Designing a minibinder against a probable glycine cleavage system H protein

An acidic surface with exposed hydrophobic side chains poses a chemical problem: covering the nonpolar groups is favorable, but stripping water from the carboxylates beside them is costly. This site on a probable glycine cleavage system H protein is such a surface, with valines and a phenylalanine lying among glutamates.

Target sequence: MSEIPENLSYTEDHEWVGPNEGDGVKVGITDYAQDALSDVVFVELPNVGDTYQRGEVMAVAESVKAASDIYAPIAGKIIAVNDKLEESPELVNESPYGSGWMVVIDPSEDMSALIDAESYKNSLD

Starting minibinder, 82 residues: SRLAREKEALRTYILEIMAFMKKQIKEYPDPELQYRYNKQRNIFRTWRGAETLDLGDLAAMRREAAAIHAGFVGALARVRGR

A model of the two together, with the target as the first chain:
């Protein structure tokens, strides 16, 4: 049974959006997504300063089993990336909602396109 | 196509080596092992980022990945023998 924190927002493509202590919002992939990928051995993240529209590919996670494109859940600018994922991509598996976060986005639109935990849980059925 | 098959086979080969390396480094942390993992990761980054690779390019990358893997196994044997 995958973990789906109640306090986060989600996409149907298995990205989560959550609060950041500073500016912007944190983004990563869900427990469901990391489980489907299996052991992540490589992550490619965008550069700080890059901008994306909602739904554009902004990052990639690779396992031996599969590659997963990671789509921007909200339009905006990348203001931080998790540099630890370069040498420790397994954090995506071990702590998808914690130390496995991927980017911080400074949004250029509101969050109305995101869905809540209950709606996300129902989309997995 | 043959090129597409060989490109995909190389992806799997490099990533399997990297997964093996990460498991060993978790058990036997060592700077030499980490260094060789970082070299393998750079080969994979090149594989991912290349717009065009011919069969010769893929063969060269495979030989380099194999050499890095062999060096890692040698270093691992030294670390485990302590």
């Amino acid at each position: 049974m995958s973990e789906i924190p109640e306090n986060l927002s989600y996409t149907e493509d298995h990205e989560w959006v959550g609060p950041n202590e500073g500016d912007g919002v944190k983004v990563g992939i869900t427990d469901y997504a990391q489980d489907a990928l299996s052991d992540v051995v490589f992550v490619e993240l965008p550069n700080v300063g890059d901008t994306y529209q909602r739904g554009e590919v902004m990052a990639v996670a690779e396992s031996v089993k599969a590659a997963s494109d990671i789509y921007a859940p909200i339009a905006g600018k990348i203001i931080a990336v998790n540099d630890k994922l370069e040498e420790s991509p397994e954090l995506v598996n071990e702590s998808p909602y914690g130390s496995g976060w991927m980017v911080v986005i400074d949004p250029s639109e509101d969050m109305s396109a995101l869905i809540d935990a209950e709606s996300y849980k129902n989309s997995l059925d | 196509s043959r090129l597409a098959r060989e490109k995909e086979a190389l992806r799997t080969y490099i990533l399997e080596i990297m997964a093996f390396m990460k498991k060993q480094i978790k058990e036997y942390p060592d700077p030499e092992l980490q260094y060789r993992y970082n070299k393998q990761r750079n080969i994979f980054r090149t594989w991912r980022g290349a717009e065009t690779l011919d069969l010769g390019d893929l063969a060269a990358m495979r030989r380099e990945a194999a050499a890095i893997h062999a060096g890692f196994v040698g270093a691992l044997a030294r670390v485990r023998g302590r």

The binder meets the site with helix 1 and helix 2. Each variant is made from, and compared with, the template, meaning the best design so far. Every structure and binding effect described here is computed, not measured.

What does Arg45→Tyr do in helix 2? Predicted affinity falls sharply. The arginine rests against the target's Phe42 and forms a salt bridge with its Glu86. Tyrosine cannot supply that charge, which may contribute, but the variant has no reliable modelled placement from which to read new contacts.

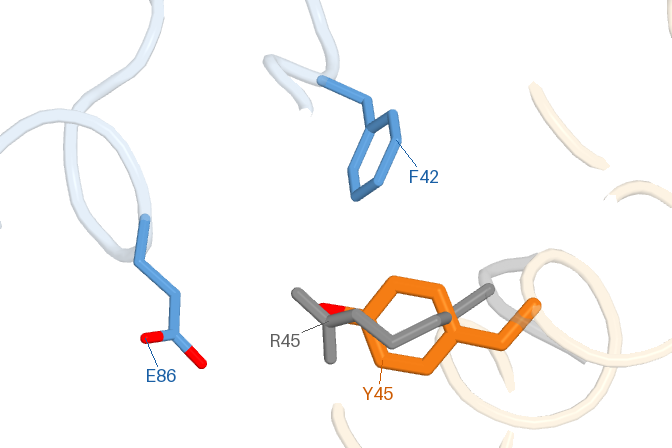
Arg45→Tyr, with the old side chain in gray, the new one in orange, and target Phe42 and Glu86 in blue. Throughout, dashed lines are the polar contacts of just the one model drawn; some don't hold up in repeat predictions, and the text doesn't count them.

How does Arg41→Ser, a turn earlier, fare? The modelled interaction gets weaker. Arg41 lies against target Phe42 and Glu86, holding the latter by both a salt bridge and a backbone hydrogen bond. Serine only grazes Phe42 and is probably too short to replace these interactions.

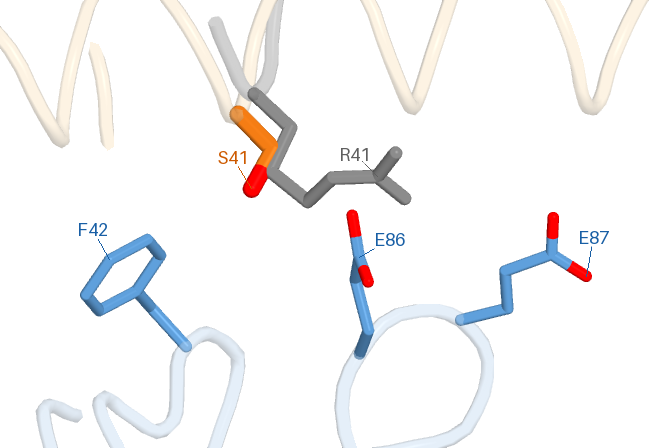
Arg41→Ser beside target Phe42, Glu86 and Glu87.

What follows from Leu15→Phe + Glu16→Phe + Arg45→Val? This variant is predicted to bind far worse. On helix 1, Leu15 covers target Val41 and Val64, and Glu16 also meets Val64. Two rings may crowd these valines while position 45 loses its salt bridge, but no dependable complex emerges to show which matters.

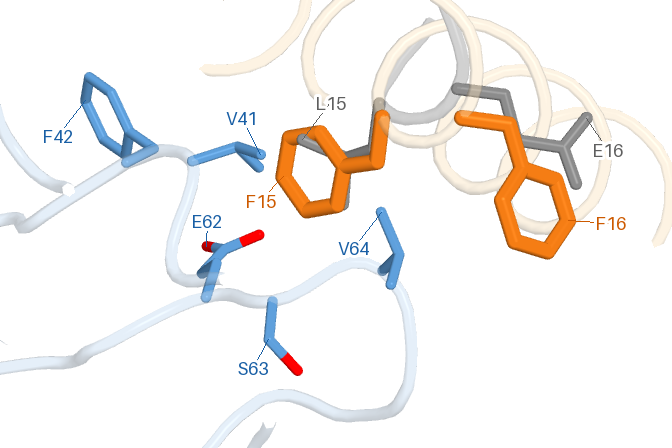
Leu15→Phe + Glu16→Phe near target Val41, Phe42 and Val64.

What is the effect of Arg41→His? The predicted effect is strongly negative, and the binder's placement becomes uncertain. Histidine is shorter than arginine and mostly neutral, so, like serine, it presumably cannot keep the hold on target Glu86. The contacts do not explain why it fares worse than serine.

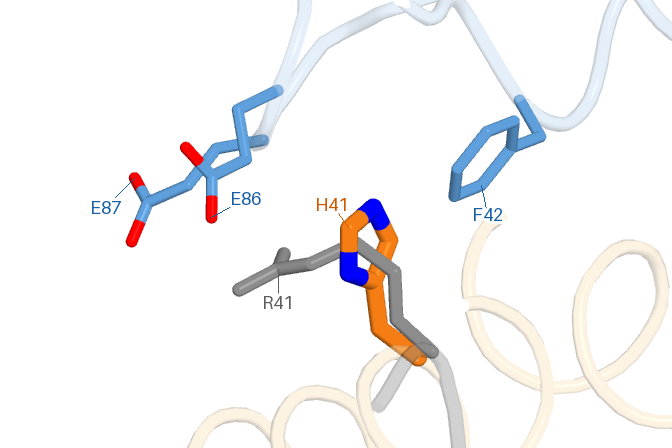
Arg41→His with target Phe42, Glu86 and Glu87.

What does Arg45→Val do alone? Predicted affinity falls. Valine still touches target Phe42 but gives up the salt bridge to Glu86. Binder Tyr37, Asn38 and Arg41 also lose hydrogen bonds to target Val41, Glu87 and Glu86, respectively, suggesting that Arg45 helps seat much of helix 2.

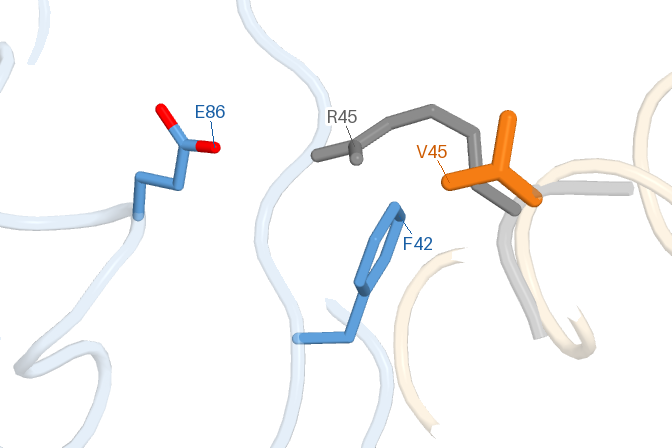
Arg45→Val next to target Phe42 and Glu86.

How does Arg11→Gln + Lys26→His + Asn38→His compare? It is expected to be a much weaker binder, with no clear docked arrangement. In the template, Arg11 of helix 1 pairs with target Glu62 and hydrogen-bonds to the backbone of Ser63, Val64 and Ala66. Binder Lys26 brushes target Glu94, and binder Asn38 hydrogen-bonds to target Glu87. Losing the arginine's network is a plausible cause, though not an isolated one.

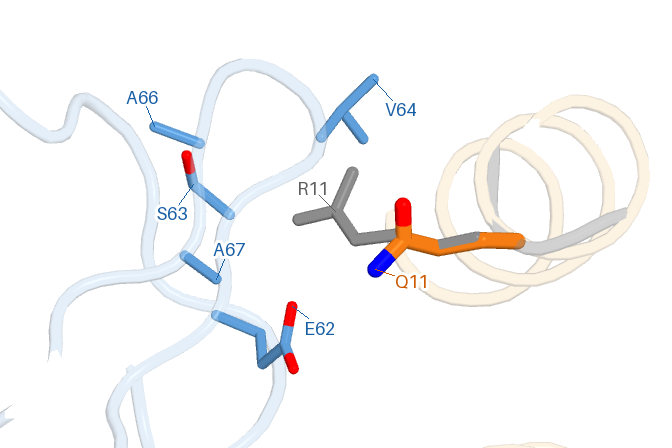
Arg11→Gln, overlaid on the template's pose, with target Glu62, Ser63, Val64 and Ala66.

What happens with Thr12→Trp + Lys22→Asn + Tyr37→Leu? The modelled interaction gets far weaker. Thr12 just reaches target Val64, Lys22 engages target Glu90 and the backbone of Glu87, and Tyr37 hydrogen-bonds to the target backbone at Val41. The new geometry is too uncertain to separate added bulk from lost polar contacts.

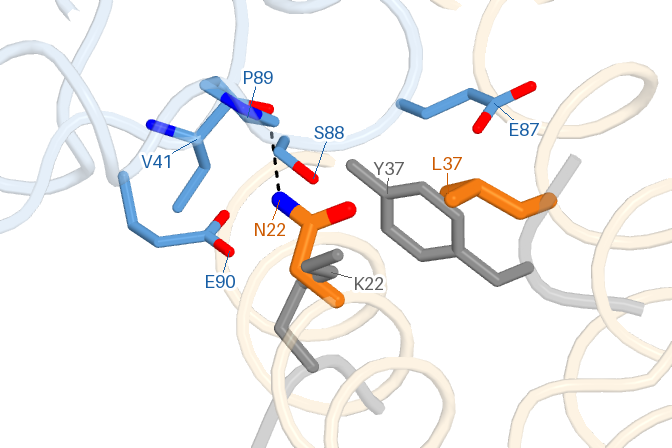
Lys22→Asn + Tyr37→Leu near target Val41, Glu87, Pro89 and Glu90.

What does Arg48→Glu do in helix 2? Predicted affinity falls steeply, and no trustworthy pose results. Arg48 lies across target Phe42 and Val60 and forms salt bridges with Glu44 and Glu62. A negative charge between those carboxylates probably turns attraction into repulsion.

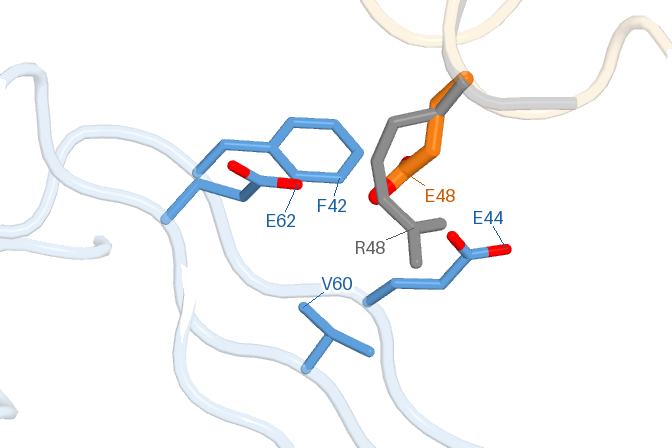
Arg48→Glu, overlaid on the template's pose, with target Phe42, Glu44, Val60 and Glu62.

How does Lys22→Leu fare in helix 1? Predicted affinity rises. The salt bridge to target Glu90 and the hydrogen bond to the Glu87 backbone give way to packing against target Val41 and Pro89. Burying this nonpolar patch may be worth more than polar contacts that compete with water. This variant becomes the template.

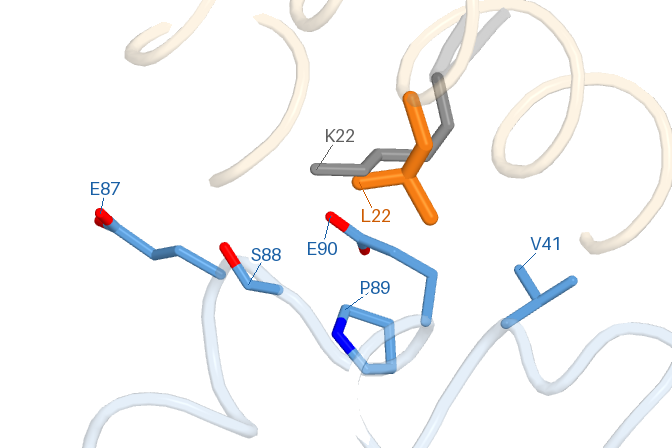
Lys22→Leu among target Val41, Glu87, Pro89 and Glu90.

What comes of Met18→Tyr + Phe44→Arg + Arg48→Phe? The variant is predicted to bind much worse and cannot be placed with confidence. The original side chains, Met18 from helix 1 and the others from helix 2, all press on target Phe42. Together the substitutions probably disturb that ring's surroundings, besides removing the salt bridges of Arg48.

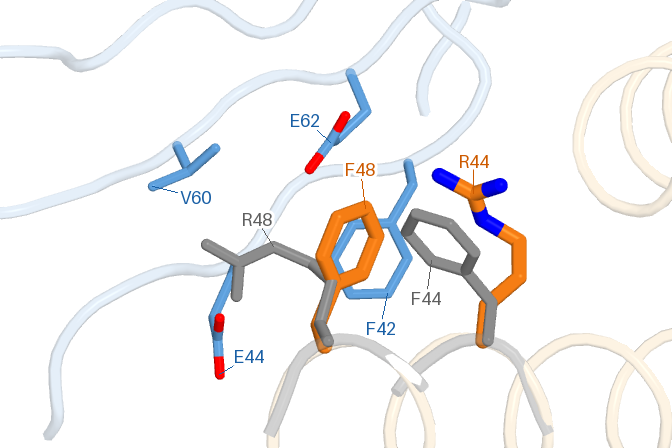
Phe44→Arg + Arg48→Phe, overlaid on the template's pose, with target Phe42, Glu44, Val60 and Glu62.

What is the effect of Ala19→Leu in helix 1? The modelled interaction gets stronger. Alanine scarcely reaches target Val41, whereas leucine nestles against both Val41 and Asp39, apparently filling unused space. Binder Lys23 also gains a salt bridge to target Asp39. Leu19 joins Leu22 in the template.

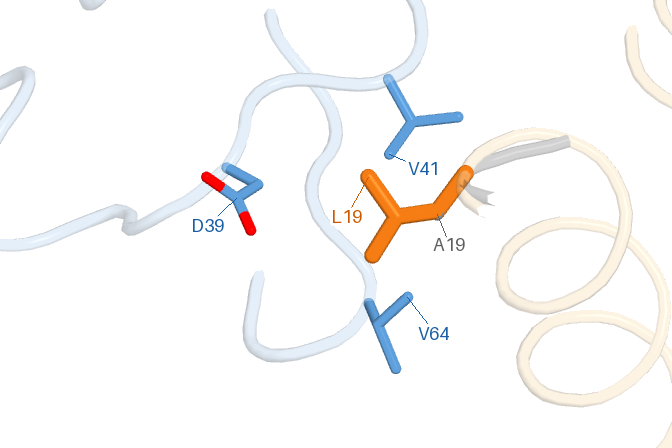
Ala19→Leu beside target Asp39, Val41 and Val64.

How does Arg48→Tyr compare? The predicted effect is negative. Tyrosine keeps the packing against target Phe42, Glu44 and Val60 but loses the salt bridges to Glu44 and Glu62. Covering this surface seems to be only part of the arginine's contribution.

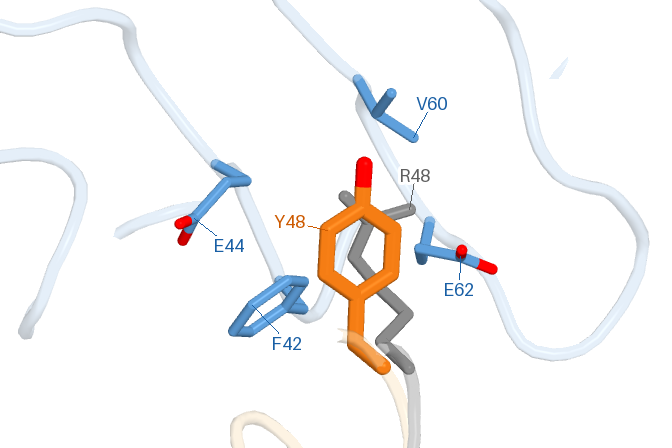
Arg48→Tyr with target Phe42, Glu44, Val60 and Glu62.

What about Arg48→Trp? It too is expected to be a weaker binder. Tryptophan covers the same residues as tyrosine and hydrogen-bonds to target Glu62. A neutral donor apparently cannot replace a positive charge between the glutamates.

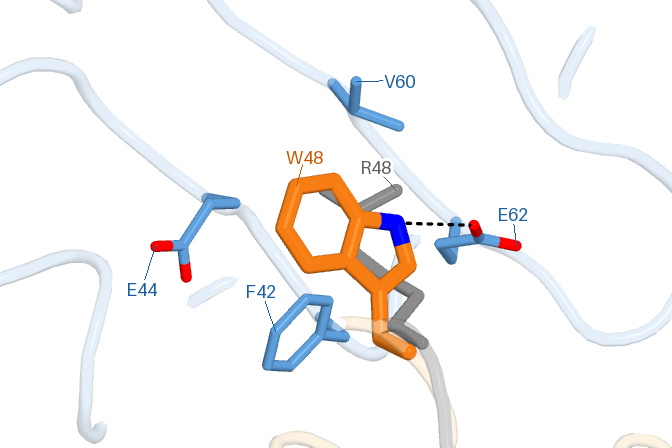
Arg48→Trp with target Phe42, Glu44, Val60 and Glu62.

What does Arg41→Leu + Arg45→Lys + Arg48→Leu do along helix 2? Predicted affinity falls a long way. All the new side chains still touch target Phe42, and Lys45 keeps the salt bridge to target Glu86, but the leucines forfeit the arginines' polar bonds. Elsewhere, binder Arg11 loses its hydrogen bond to target Val64, while binder Met18 and Gln34 lose packing against target Phe42 and Glu87, respectively. Nonpolar contact alone appears insufficient on this face.

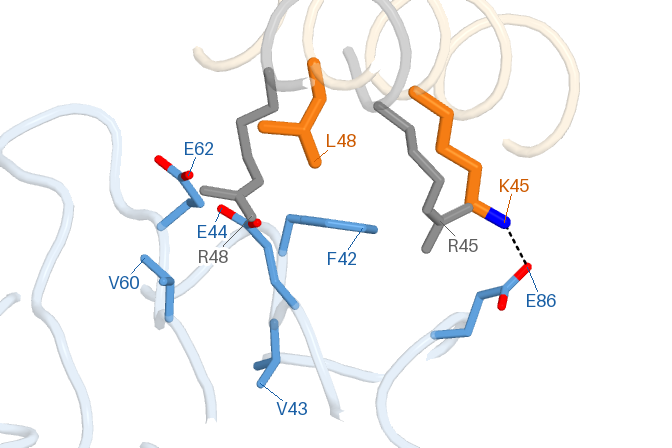
Arg45→Lys + Arg48→Leu near target Phe42, Glu44, Glu62 and Glu86.

How does Arg11→Met fare? The modelled interaction gets much weaker, leaving no well-defined complex. Methionine is long and flexible but can neither pair with target Glu62 nor donate hydrogen bonds to the neighboring backbone. This single substitution points to the importance of arginine's guanidinium group.

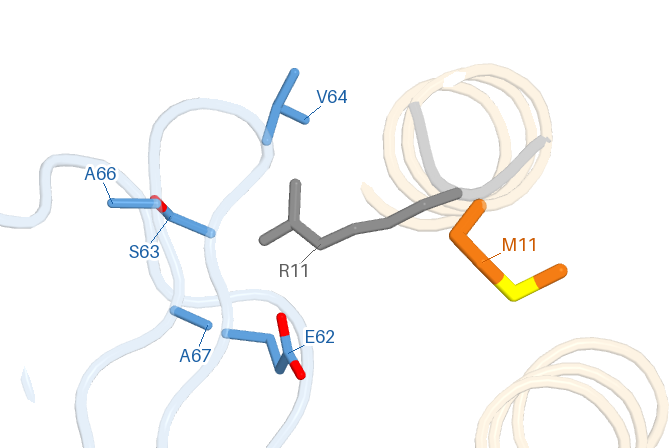
Arg11→Met, overlaid on the template's pose, with target Glu62, Ser63, Val64 and Ala66.

What follows from Arg11→Tyr + Met18→Phe + Gln34→Tyr? The predicted effect is large and negative, and the new contacts are unresolved. Met18 had covered target Val41 and Phe42, and Gln34 of helix 2 had leaned on target Glu87. Losing Arg11 could be enough, judging by the methionine variant, so little can be concluded about the other rings.

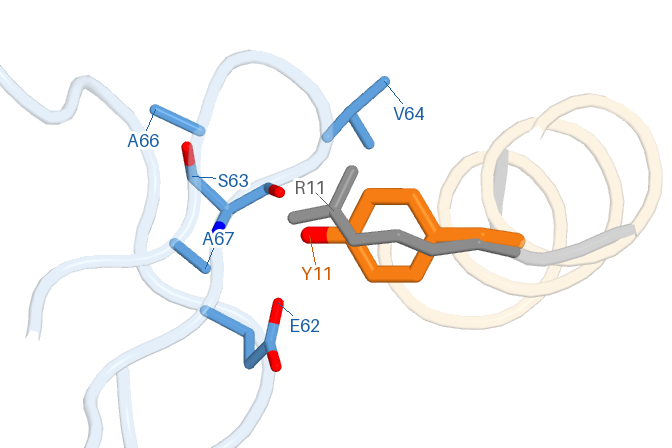
Arg11→Tyr, overlaid on the template's pose, with target Glu62, Ser63, Val64 and Ala66.

What happens with Tyr37→Phe + Ile43→Leu + Gly49→Arg, all in helix 2? The variant is predicted to bind better. Phe37 loses the hydrogen bond to target Val41 and only skims the surface, and position 43 makes no lasting contact before or after. Arg49 forms a salt bridge with target Glu44, where glycine had no stable contact. Binder Asn38 gains packing against target Glu87, while Lys23 lets go of target Asp39. The new charge pair is a plausible contributor, but no variant isolates it. All three substitutions enter the template.

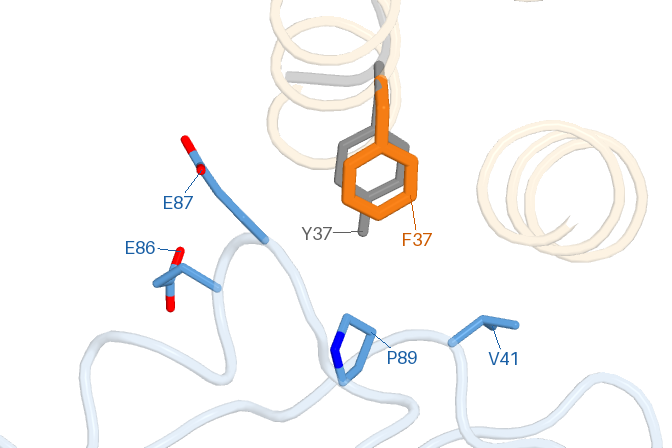
Tyr37→Phe near target Val41, Glu86, Glu87 and Pro89.

How does Leu15→Asp + Gln34→Ile + Arg48→Met compare? It is expected to be a far weaker binder, with no convincing placement. Aspartate brings a charge to where leucine covered target Val41 and Val64, isoleucine replaces a side chain resting on target Glu87, and methionine cannot keep the salt bridge to target Glu62. Any of these could contribute.

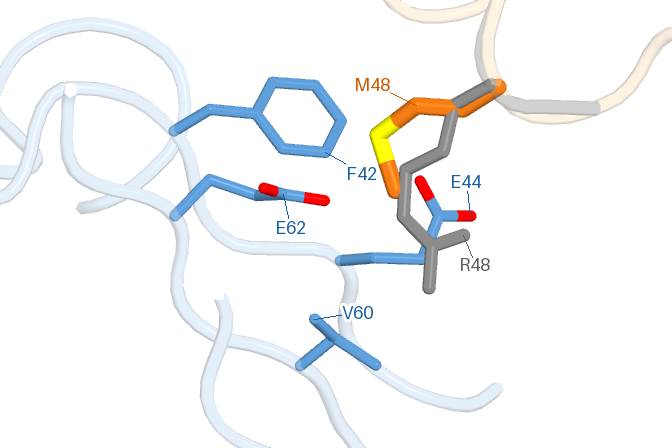
Arg48→Met, overlaid on the template's pose, with target Phe42, Glu44, Val60 and Glu62.

What comes of Met18→Trp + Phe37→Tyr + Asn38→His? Predicted affinity falls sharply. Trp18 still covers target Val41 and Phe42, and His38 still hydrogen-bonds to target Glu87, but Tyr37 does not recover its backbone bond. Binder Arg41 and Arg45 stop packing against target Phe42, as do positions 34 and 38 against Glu87. In exchange, binder Leu19 reaches target Val64, and binder Lys23 and Arg41 gain salt bridges to target Asp39 and Glu87, respectively. The larger side chains may together shift helix 2 at a cost these gains cannot repay.

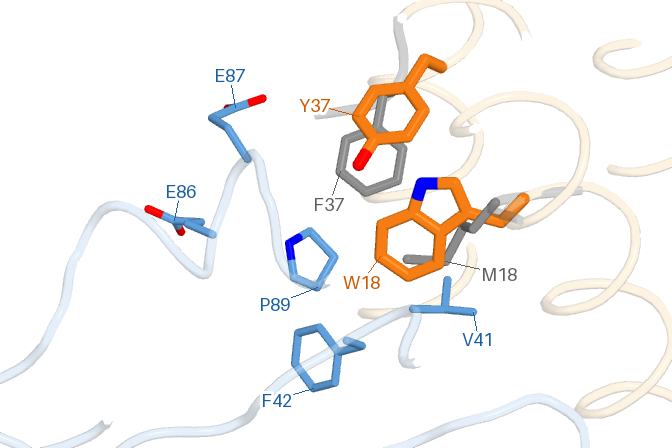
Met18→Trp + Phe37→Tyr near target Val41, Phe42, Glu87 and Pro89.

The best design overall carries Ala19→Leu + Lys22→Leu + Tyr37→Phe + Ile43→Leu + Gly49→Arg and is predicted to bind far better than the start, through a confidently modelled interface.

Its sequence: SRLAREKEALRTYILEIMLFMLKQIKEYPDPELQYRFNKQRNLFRTWRRAETLDLGDLAAMRREAAAIHAGFVGALARVRGR

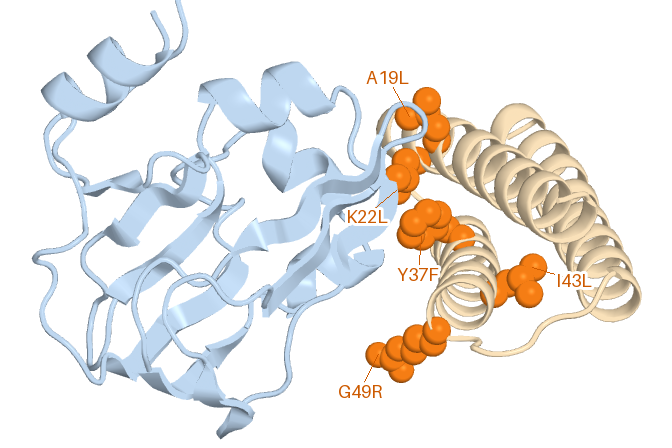
The final complex, with the target in pale blue, the binder in pale orange, and side chains that differ from the start as orange spheres.

For this target, the predictions favor a hydrophobic center bordered by arginines. Binder Leu15, Met18, Leu19 and Leu22 gather around target Val41, with single substitutions supporting leucine at 19 and 22, while binder Phe44 covers target Phe42. Arginine is favored at binder position 11 for target Glu62 and the adjoining backbone, at 41 and 45 for target Phe42 and Glu86, and at 48 for the target strands bearing Glu44 and Glu62. Another at 49 may help.

The predictions argue against neutral replacements for the arginines at 11, 41, 45 and 48, even when packing survives, and against an acid at 48. Aromatic rings at 15, 16 and 18 and charges at 15 and 44 also warrant caution, although they appear only in combinations. A salt bridge can be worth trading for nonpolar packing, as at 22, but the arginines that both cover target Phe42 and pair with a glutamate are best kept.